A nanobody against tetratricopeptide repeat protein 1

The starting design was a nanobody (VHH) of 113 residues, modelled against tetratricopeptide repeat protein 1 from Agaricomycetes. Residues are numbered sequentially along each chain, not by an antibody scheme.

Target sequence: MSDTPTSQQPSSPPTQNVEAEHVNIELQDEDLNAVLEIANERKQSGNDAFRSGKWEEALALYEAALNALPRRRGDESNNVNHDVEDDDEDSLDPPTASPPKGKGKGKEEDQDEHGEVVSPEVKALKEKCAQLRSVLNANIGACYVKMGDHKKAVEACTEALKDDPSYIKALERRASSNDILDTWSSLTAAQEDYQKLLSLSTLPASQRPIIARKLQNVKPRVEAAQKRETAEMMDKLKGLGNNILGKFGLSTDNFKFEPNGQGGYSMNFVR

Starting nanobody: QVQLQESGGGLVQAGGSLRLSCAASGNTSGLVYMGWYRQAPGKEREFVAAIRLRGSTKYADSVKGRFTISRDNAKNTVYLQMNSLKPEDTAVYYCASLINDYWGQGTQVTVSS

A model of the two together, with the target as the first chain:
């Protein structure tokens, strides 16, 4: 396995490319069942705290449950890298970064989230772990919503969607928190989540008109936020840039900014 | 979040003994399968020993009979007793949580002849 740990000693940093890890430990059904049982017990305690309005206690219990589960491969800072897209810092992408693994042979056996060949029983238990991880992250998001931290709610729901991309509750919660954040990038993400929700055949029919209305509401706000943030950026660059650029005979009038579609900007020199 | 911290490494003469400790902190309730790995300079990391929550153990062939893994669940600590050390045991030793994929920073063990 995925033994990727690495030494942080000054002479041998553990984050170096550790390609050939070999975990000669066979995980058995009993090991995965044990962590599922522990995680479910903590989740139940978290649910009790949540129903009692103890949002921070519920959060800590859900995180304890999450920490008991196998981590999604590719979430380590120590990645297997050289064939790797180590610029997966786009955190919203699917979990990756695990080493590619050979595909079996003989009878086709099921694969886990990283392409490893596993028995049907282990695969089912790993799927249960991923399902529970998704639910726990969505519940963490709910805690953050109650605590008013919509940025962290978005992050938690994003983690839930890595394990279950069609999770209605996580999509709706992420969209709602991004809608509240009301920035150009957040409103763009909310629009995408509302569109995704409407594309799912599993979205309850009673919710479709509600989500459609939210989508129509957010569309003009994306444009308004774009104009507002572009204007604010231009004003800041004129003040800062003219002080700096003036030493080189330039001003902010020598540059044009255009959105790059990722919540950032590109800049072109004019004259 | 779980942090694993190794200790007990050092320099020892061949034939000597060391005891490594791995203290876990944070949300430790899911640490049901713990182990030790080692990596010598220029070599791949290799498995050394593992222990389940209820005490069953597994060892690499190269250390059977010389190393003993144990755990104290009340202290959230795993131990590796290393006896009859050989120069070939020289490596950085890492503690790991095998299911959850948490790793320590490592501790150096050097066995001189």

The nanobody lay across the target's Val23–Val35 stretch and a second segment running from Ala64 to Arg71. Its Tyr33, Phe47, Lys58 and Leu98 gathered around the target's Ile25, and its Tyr37 rested on Val23. In CDR1, Asn27 touched the target's Ala64 and Val32 touched Val35, while Arg52 of CDR2 paired with the target's acidic Glu30 and Asp31. CDR3 spanned both segments, with Ile99 in a largely nonpolar patch and Asn100, Asp101 and Tyr102 hydrogen bonding to the target's Ala68, Arg71 and Asn67, respectively.

All structures and outcomes here came from computation, and no affinity was measured. Each variant carried one mutation in the nanobody and was compared with the parent, meaning the best design up to that point.

Variant 1. Arg52→Ile made predicted binding weaker. In the parent, this CDR2 arginine formed salt bridges with the target's Glu30 and Asp31 and lay against Asp31. The variant could not be placed reliably, so its contacts were unknown. Isoleucine offers nothing to a carboxylate, and the loss of charge pairing was a likely cause.

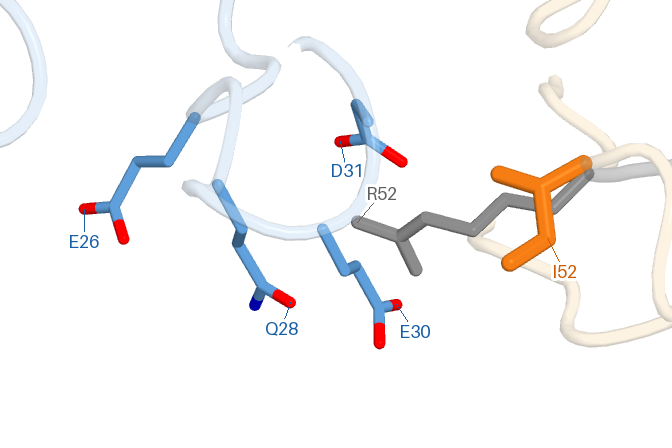
Arg52→Ile overlaid on the parent's pose near the target's Glu30 and Asp31, with the old side chain in gray, the new one in orange and target residues in blue. Dashes in these pictures mark polar contacts in a single prediction; some don't hold up in repeat predictions, and the text doesn't count them.

Variant 2. Arg52→Asn also scored below the parent, again without a dependable pose. Asparagine can donate hydrogen bonds, but it is neutral and much shorter than arginine. Polarity alone was apparently not enough beside the target's acidic pair.

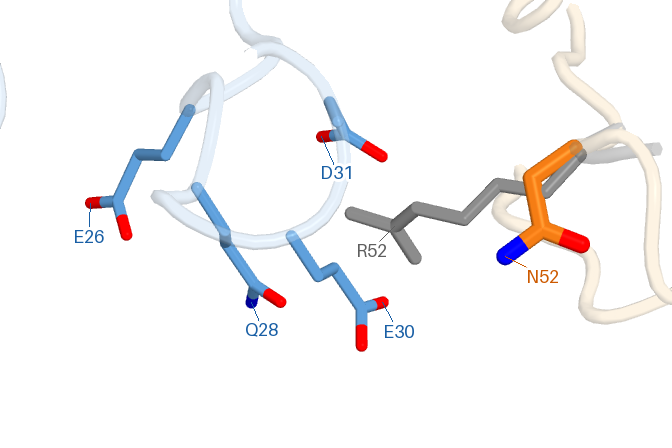
Arg52→Asn overlaid on the parent's pose, with the target's Glu26, Gln28, Glu30 and Asp31.

Variant 3. With Val32→Lys, predicted binding was far weaker. The CDR1 valine had packed against Val35 on a target helix, and no trustworthy placement emerged for the lysine. Although the target's Asp31 was nearby, Ala34, Val35 and Ile38 make this face nonpolar, and burying a charge there would probably be costly.

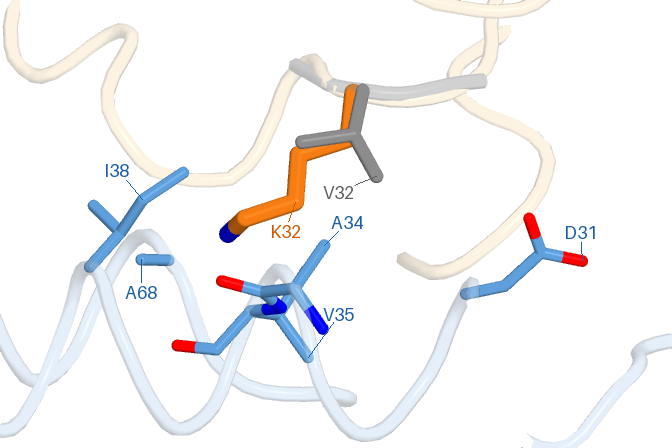
Val32→Lys overlaid on the parent's pose, beside the target's Asp31, Ala34, Val35 and Ile38.

Variant 4. Lys58→Glu scored about level with the parent, which was retained. The CDR2 lysine had rested on the target's Ile25, whereas the glutamate only grazed it in a shifted pose. Since reversing the charge made so little difference, neither the charge nor this contact seemed to contribute much.

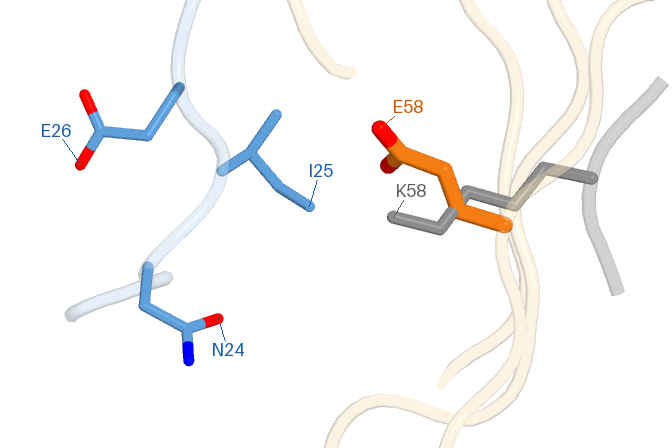
Lys58→Glu with the target's Asn24, Ile25 and Glu26.

Variant 5. Ile99→Leu weakened predicted binding. In CDR3, the isoleucine sat against the target's Leu27, Asp31, Val35 and Pro70, touching both segments of the site. The leucine variant's position was uncertain. Leucine has the same size and a similar hydrophobicity but branches one carbon farther from the backbone, which suggested that shape mattered here.

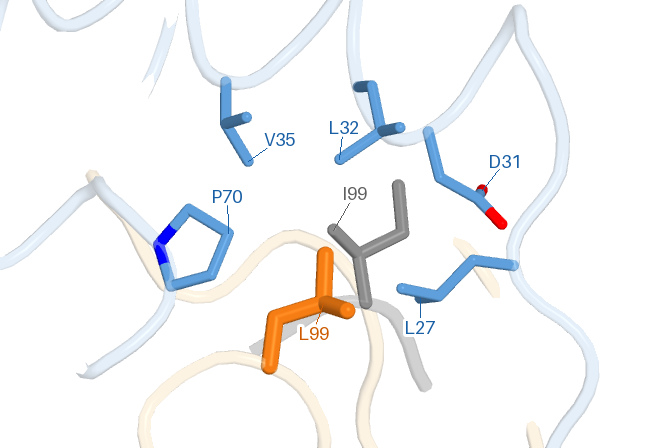
Ile99→Leu among the target's Leu27, Asp31, Leu32, Val35 and Pro70.

Variant 6. Arg52→His scored far below the parent and gave no reliable model of the complex. Histidine is mostly uncharged at neutral pH and lacks arginine's reach toward the target's Glu30 and Asp31. All three replacements at this position pointed to a need for a long, positive side chain, though the contacts did not explain why histidine fared worst.

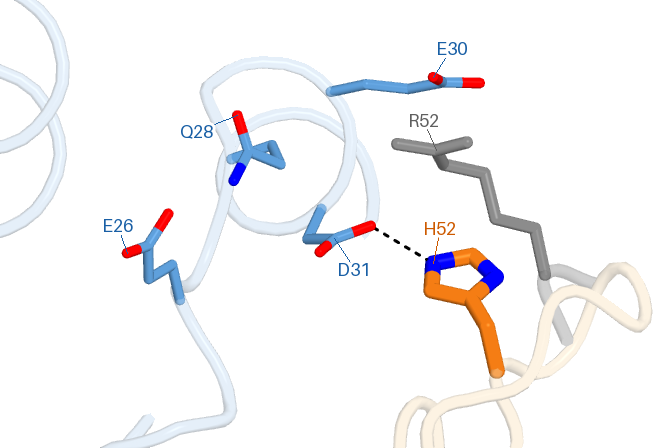
Arg52→His near the target's Glu26, Gln28, Glu30 and Asp31.

Variant 7. Predicted binding was weaker for Ile99→Glu, whose pose was left unresolved. In the parent's arrangement, the mutation would put a carboxylate among the target's Leu27, Val35 and Pro70 and close to Asp31. Lost nonpolar packing and charge repulsion could both have contributed.

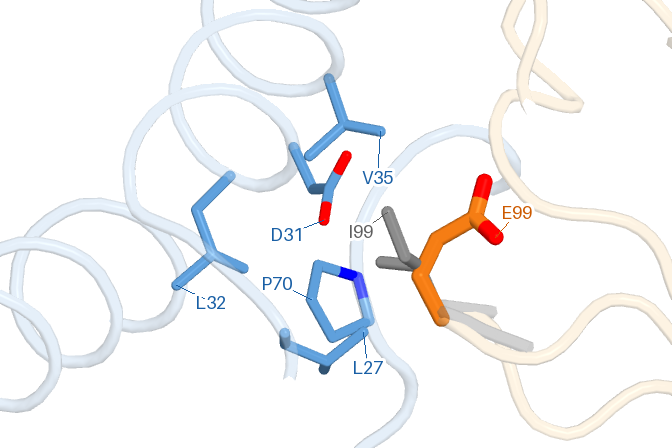
Ile99→Glu overlaid on the parent's pose, with the target's Leu27, Asp31, Leu32, Val35 and Pro70.

Variant 8. Ile99→Asn fell below the parent as well. Its contacts could not be assigned with confidence, but a small amide is a poor substitute for isoleucine against the target's Leu27 and Val35. Because asparagine is neutral, charge repulsion could not be the whole explanation at this position.

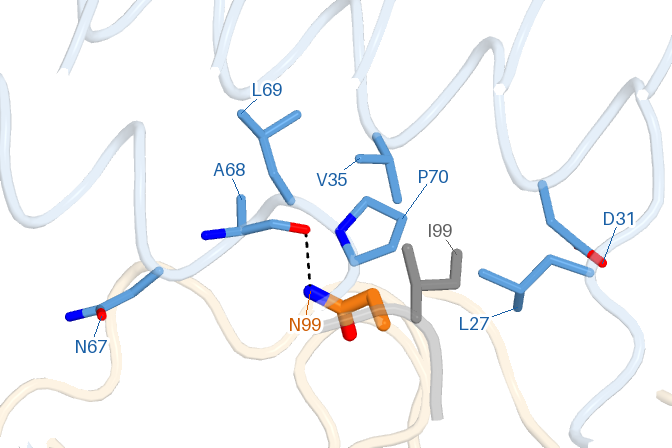
Ile99→Asn with the target's Leu27, Asp31, Val35 and Asn67 through Pro70.

Variant 9. Tyr33→His led to weaker predicted binding. The CDR1 tyrosine had covered the target's Ile25, Leu27 and Asp31, and the variant did not settle into a credible pose. Histidine keeps an aromatic ring, but a smaller and more polar one, which probably covered the aliphatic side chains less well.

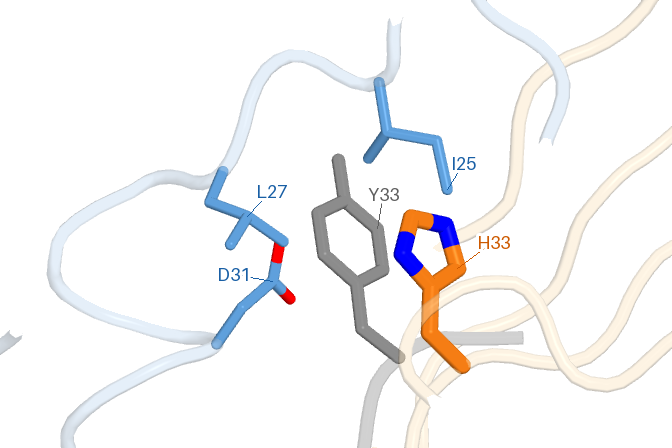
Tyr33→His beside the target's Ile25, Leu27 and Asp31.

Variant 10. Tyr102→Thr scored below the parent. This CDR3 tyrosine had hydrogen bonded to the target's Asn67, while the threonine variant's placement remained in doubt. Both residues carry a hydroxyl, but threonine holds it close to the backbone, so the reach or surface of the ring may have been what was missed.

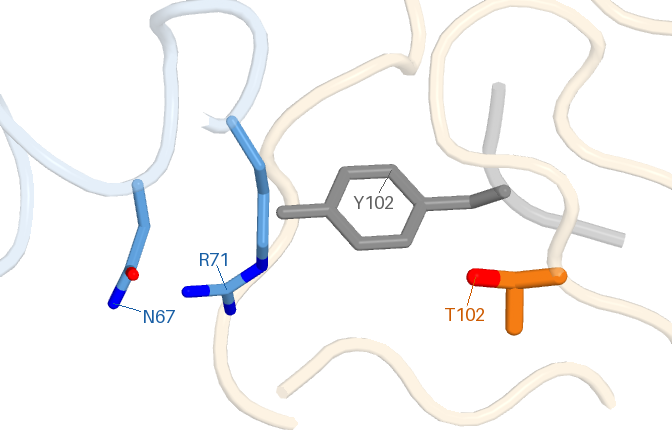
Tyr102→Thr with the target's Asn67 and Arg71.

Variant 11. Ile99→Met left predicted binding weaker, with no well-defined pose. Methionine is hydrophobic, but its flexible, unbranched chain might not fill the space between the target's Leu27, Val35 and Pro70 in the same way. With leucine, glutamate and asparagine also scoring lower, the simplest inference was that this site preferred isoleucine's compact, β-branched shape.

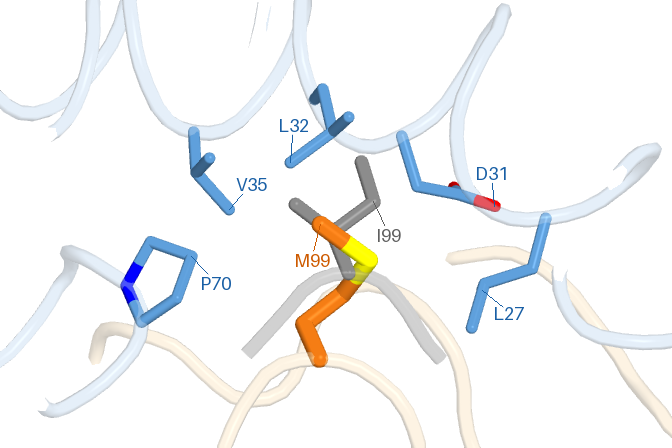
Ile99→Met among the target's Leu27, Asp31, Leu32, Val35 and Pro70.

Variant 12. Ala50→Ile came in below the parent. The CDR2 alanine had only brushed the target's Ile25, so a larger nonpolar group might have added contact, yet the variant could not be positioned with confidence. Crowding among the nanobody side chains already around Ile25 was one possible reason, but the contacts did not establish it.

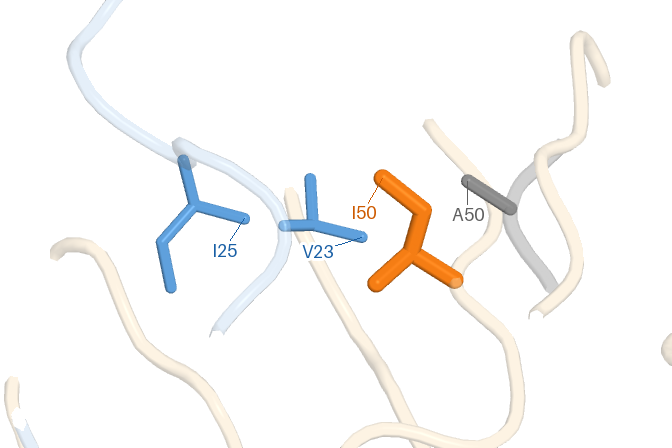
Ala50→Ile near the target's Val23 and Ile25.

Variant 13. Asp101→His made predicted binding stronger, and the variant became the parent. The CDR3 aspartate had lain against the target's Arg71 and hydrogen bonded to it through its own backbone, without forming a salt bridge. In a shifted pose, histidine packed against the target's Pro70, Glu76 and His114. The nanobody's Asn100 gained a backbone-to-backbone hydrogen bond with Arg71, while Ile99 lost touch with Pro70. The ring's broader surface, and the removal of a negative charge near Glu76, plausibly accounted for the gain.

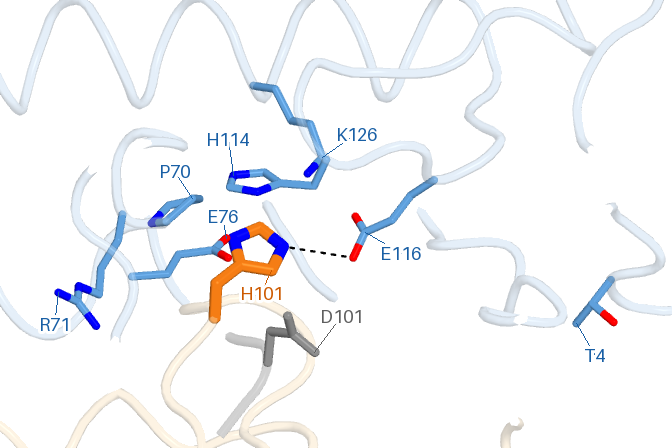
Asp101→His with target residues including Pro70, Arg71, Glu76 and His114.

Variant 14. Asn100→Gln scored far above the His101 parent and was carried forward. Asparagine had hydrogen bonded to the backbone of the target's Ala68, alongside its main-chain bond with Arg71. Glutamine kept the Ala68 bond and packed against Ala68 and Arg71, although the main-chain bond was not seen in this model. As the pose shifted, the nanobody's Ile99 regained the target's Pro70, and the backbone of His101 bonded to Arg71. The extra methylene may have let the amide keep its partner while the rest of CDR3 seated more closely.

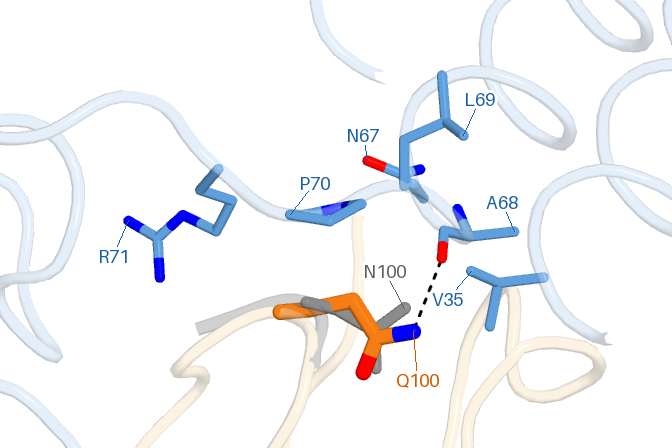
Asn100→Gln with the target's Val35 and Asn67 through Arg71.

Variant 15. Val32→Leu strengthened predicted binding and joined His101 and Gln100 in a new parent. Before this mutation, the nanobody's valine only skimmed the target's Asp31, Val35 and Ile38. With another shift in pose, leucine packed against Ala34, Val35 and Ile38. It probably closed a gap along the helix, and the contrast with lysine in variant 3 suggested that added length helped only if it was nonpolar.

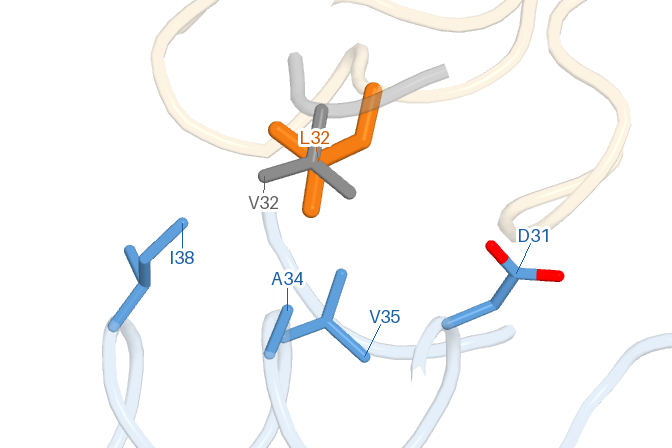
Val32→Leu beside the target's Asp31, Ala34, Val35 and Ile38.

Variant 16. Tyr102→Asp made predicted binding far weaker, and the parent was kept. Tyrosine had hydrogen bonded to both the side chain and backbone of the target's Asn67 and lay against Arg71. Aspartate traded these contacts for a salt bridge with Arg71. The pose moved, the nanobody's Ile99 came off Pro70, and His101 lost its backbone bond to Arg71. The new ion pair apparently could not replace a long aromatic residue that helped hold CDR3 in place, in line with the threonine result.

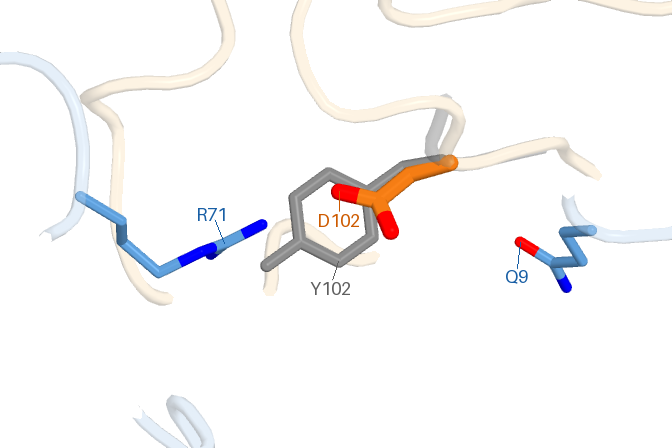
Tyr102→Asp with the target's Gln9 and Arg71, the parent nanobody overlaid on the variant's pose.

The best design overall was variant 15, carrying Val32→Leu, Asn100→Gln and Asp101→His. It scored far above the starting nanobody, and its interface was predicted with confidence.

Final nanobody: QVQLQESGGGLVQAGGSLRLSCAASGNTSGLLYMGWYRQAPGKEREFVAAIRLRGSTKYADSVKGRFTISRDNAKNTVYLQMNSLKPEDTAVYYCASLIQHYWGQGTQVTVSS

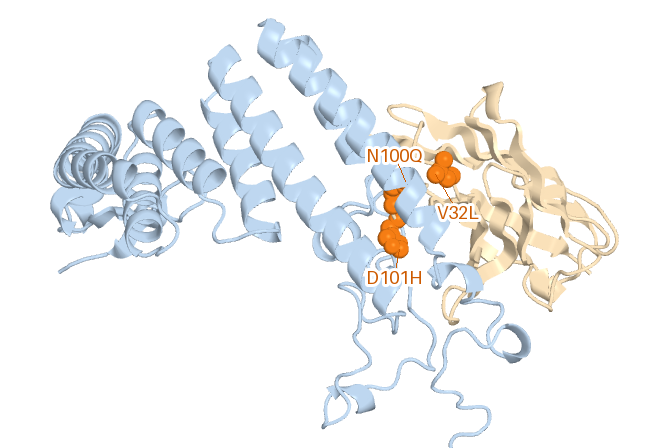
The final complex, with the target in pale blue, the nanobody in pale orange and the side chains that differ from the start as orange spheres.

For this target, the predictions favored nonpolar packing around its Leu27 and Val35, joined to hydrogen bonds along its Asn67–Arg71 segment. On the nanobody, that meant isoleucine at 99 against Leu27, Asp31, Val35 and Pro70, leucine at 32 along Ala34, Val35 and Ile38, and a large aromatic residue at 33 over Leu27. Arginine at 52 supplied a long, positive partner for the target's Asp31. The nanobody's Asn27 also packed against Ala64 and Asn67, but it was never varied.

In the rest of CDR3, the models preferred glutamine at 100, which bonded to the target's Ala68 backbone and, in the final design, made a main-chain bond with Arg71. They favored histidine at 101, reaching the target's Glu76 and His114, and tyrosine at 102, bonding to Asn67 and resting on Arg71.

The predictions argued against lysine at nanobody position 32, shorter neutral residues at 52, smaller polar residues at 33 or 102, extra bulk at 50, and even conservative replacements at 99. Position 58 tolerated a charge reversal without benefit. At the target's Arg71, they favored packing and backbone hydrogen bonds over a salt bridge gained at their expense.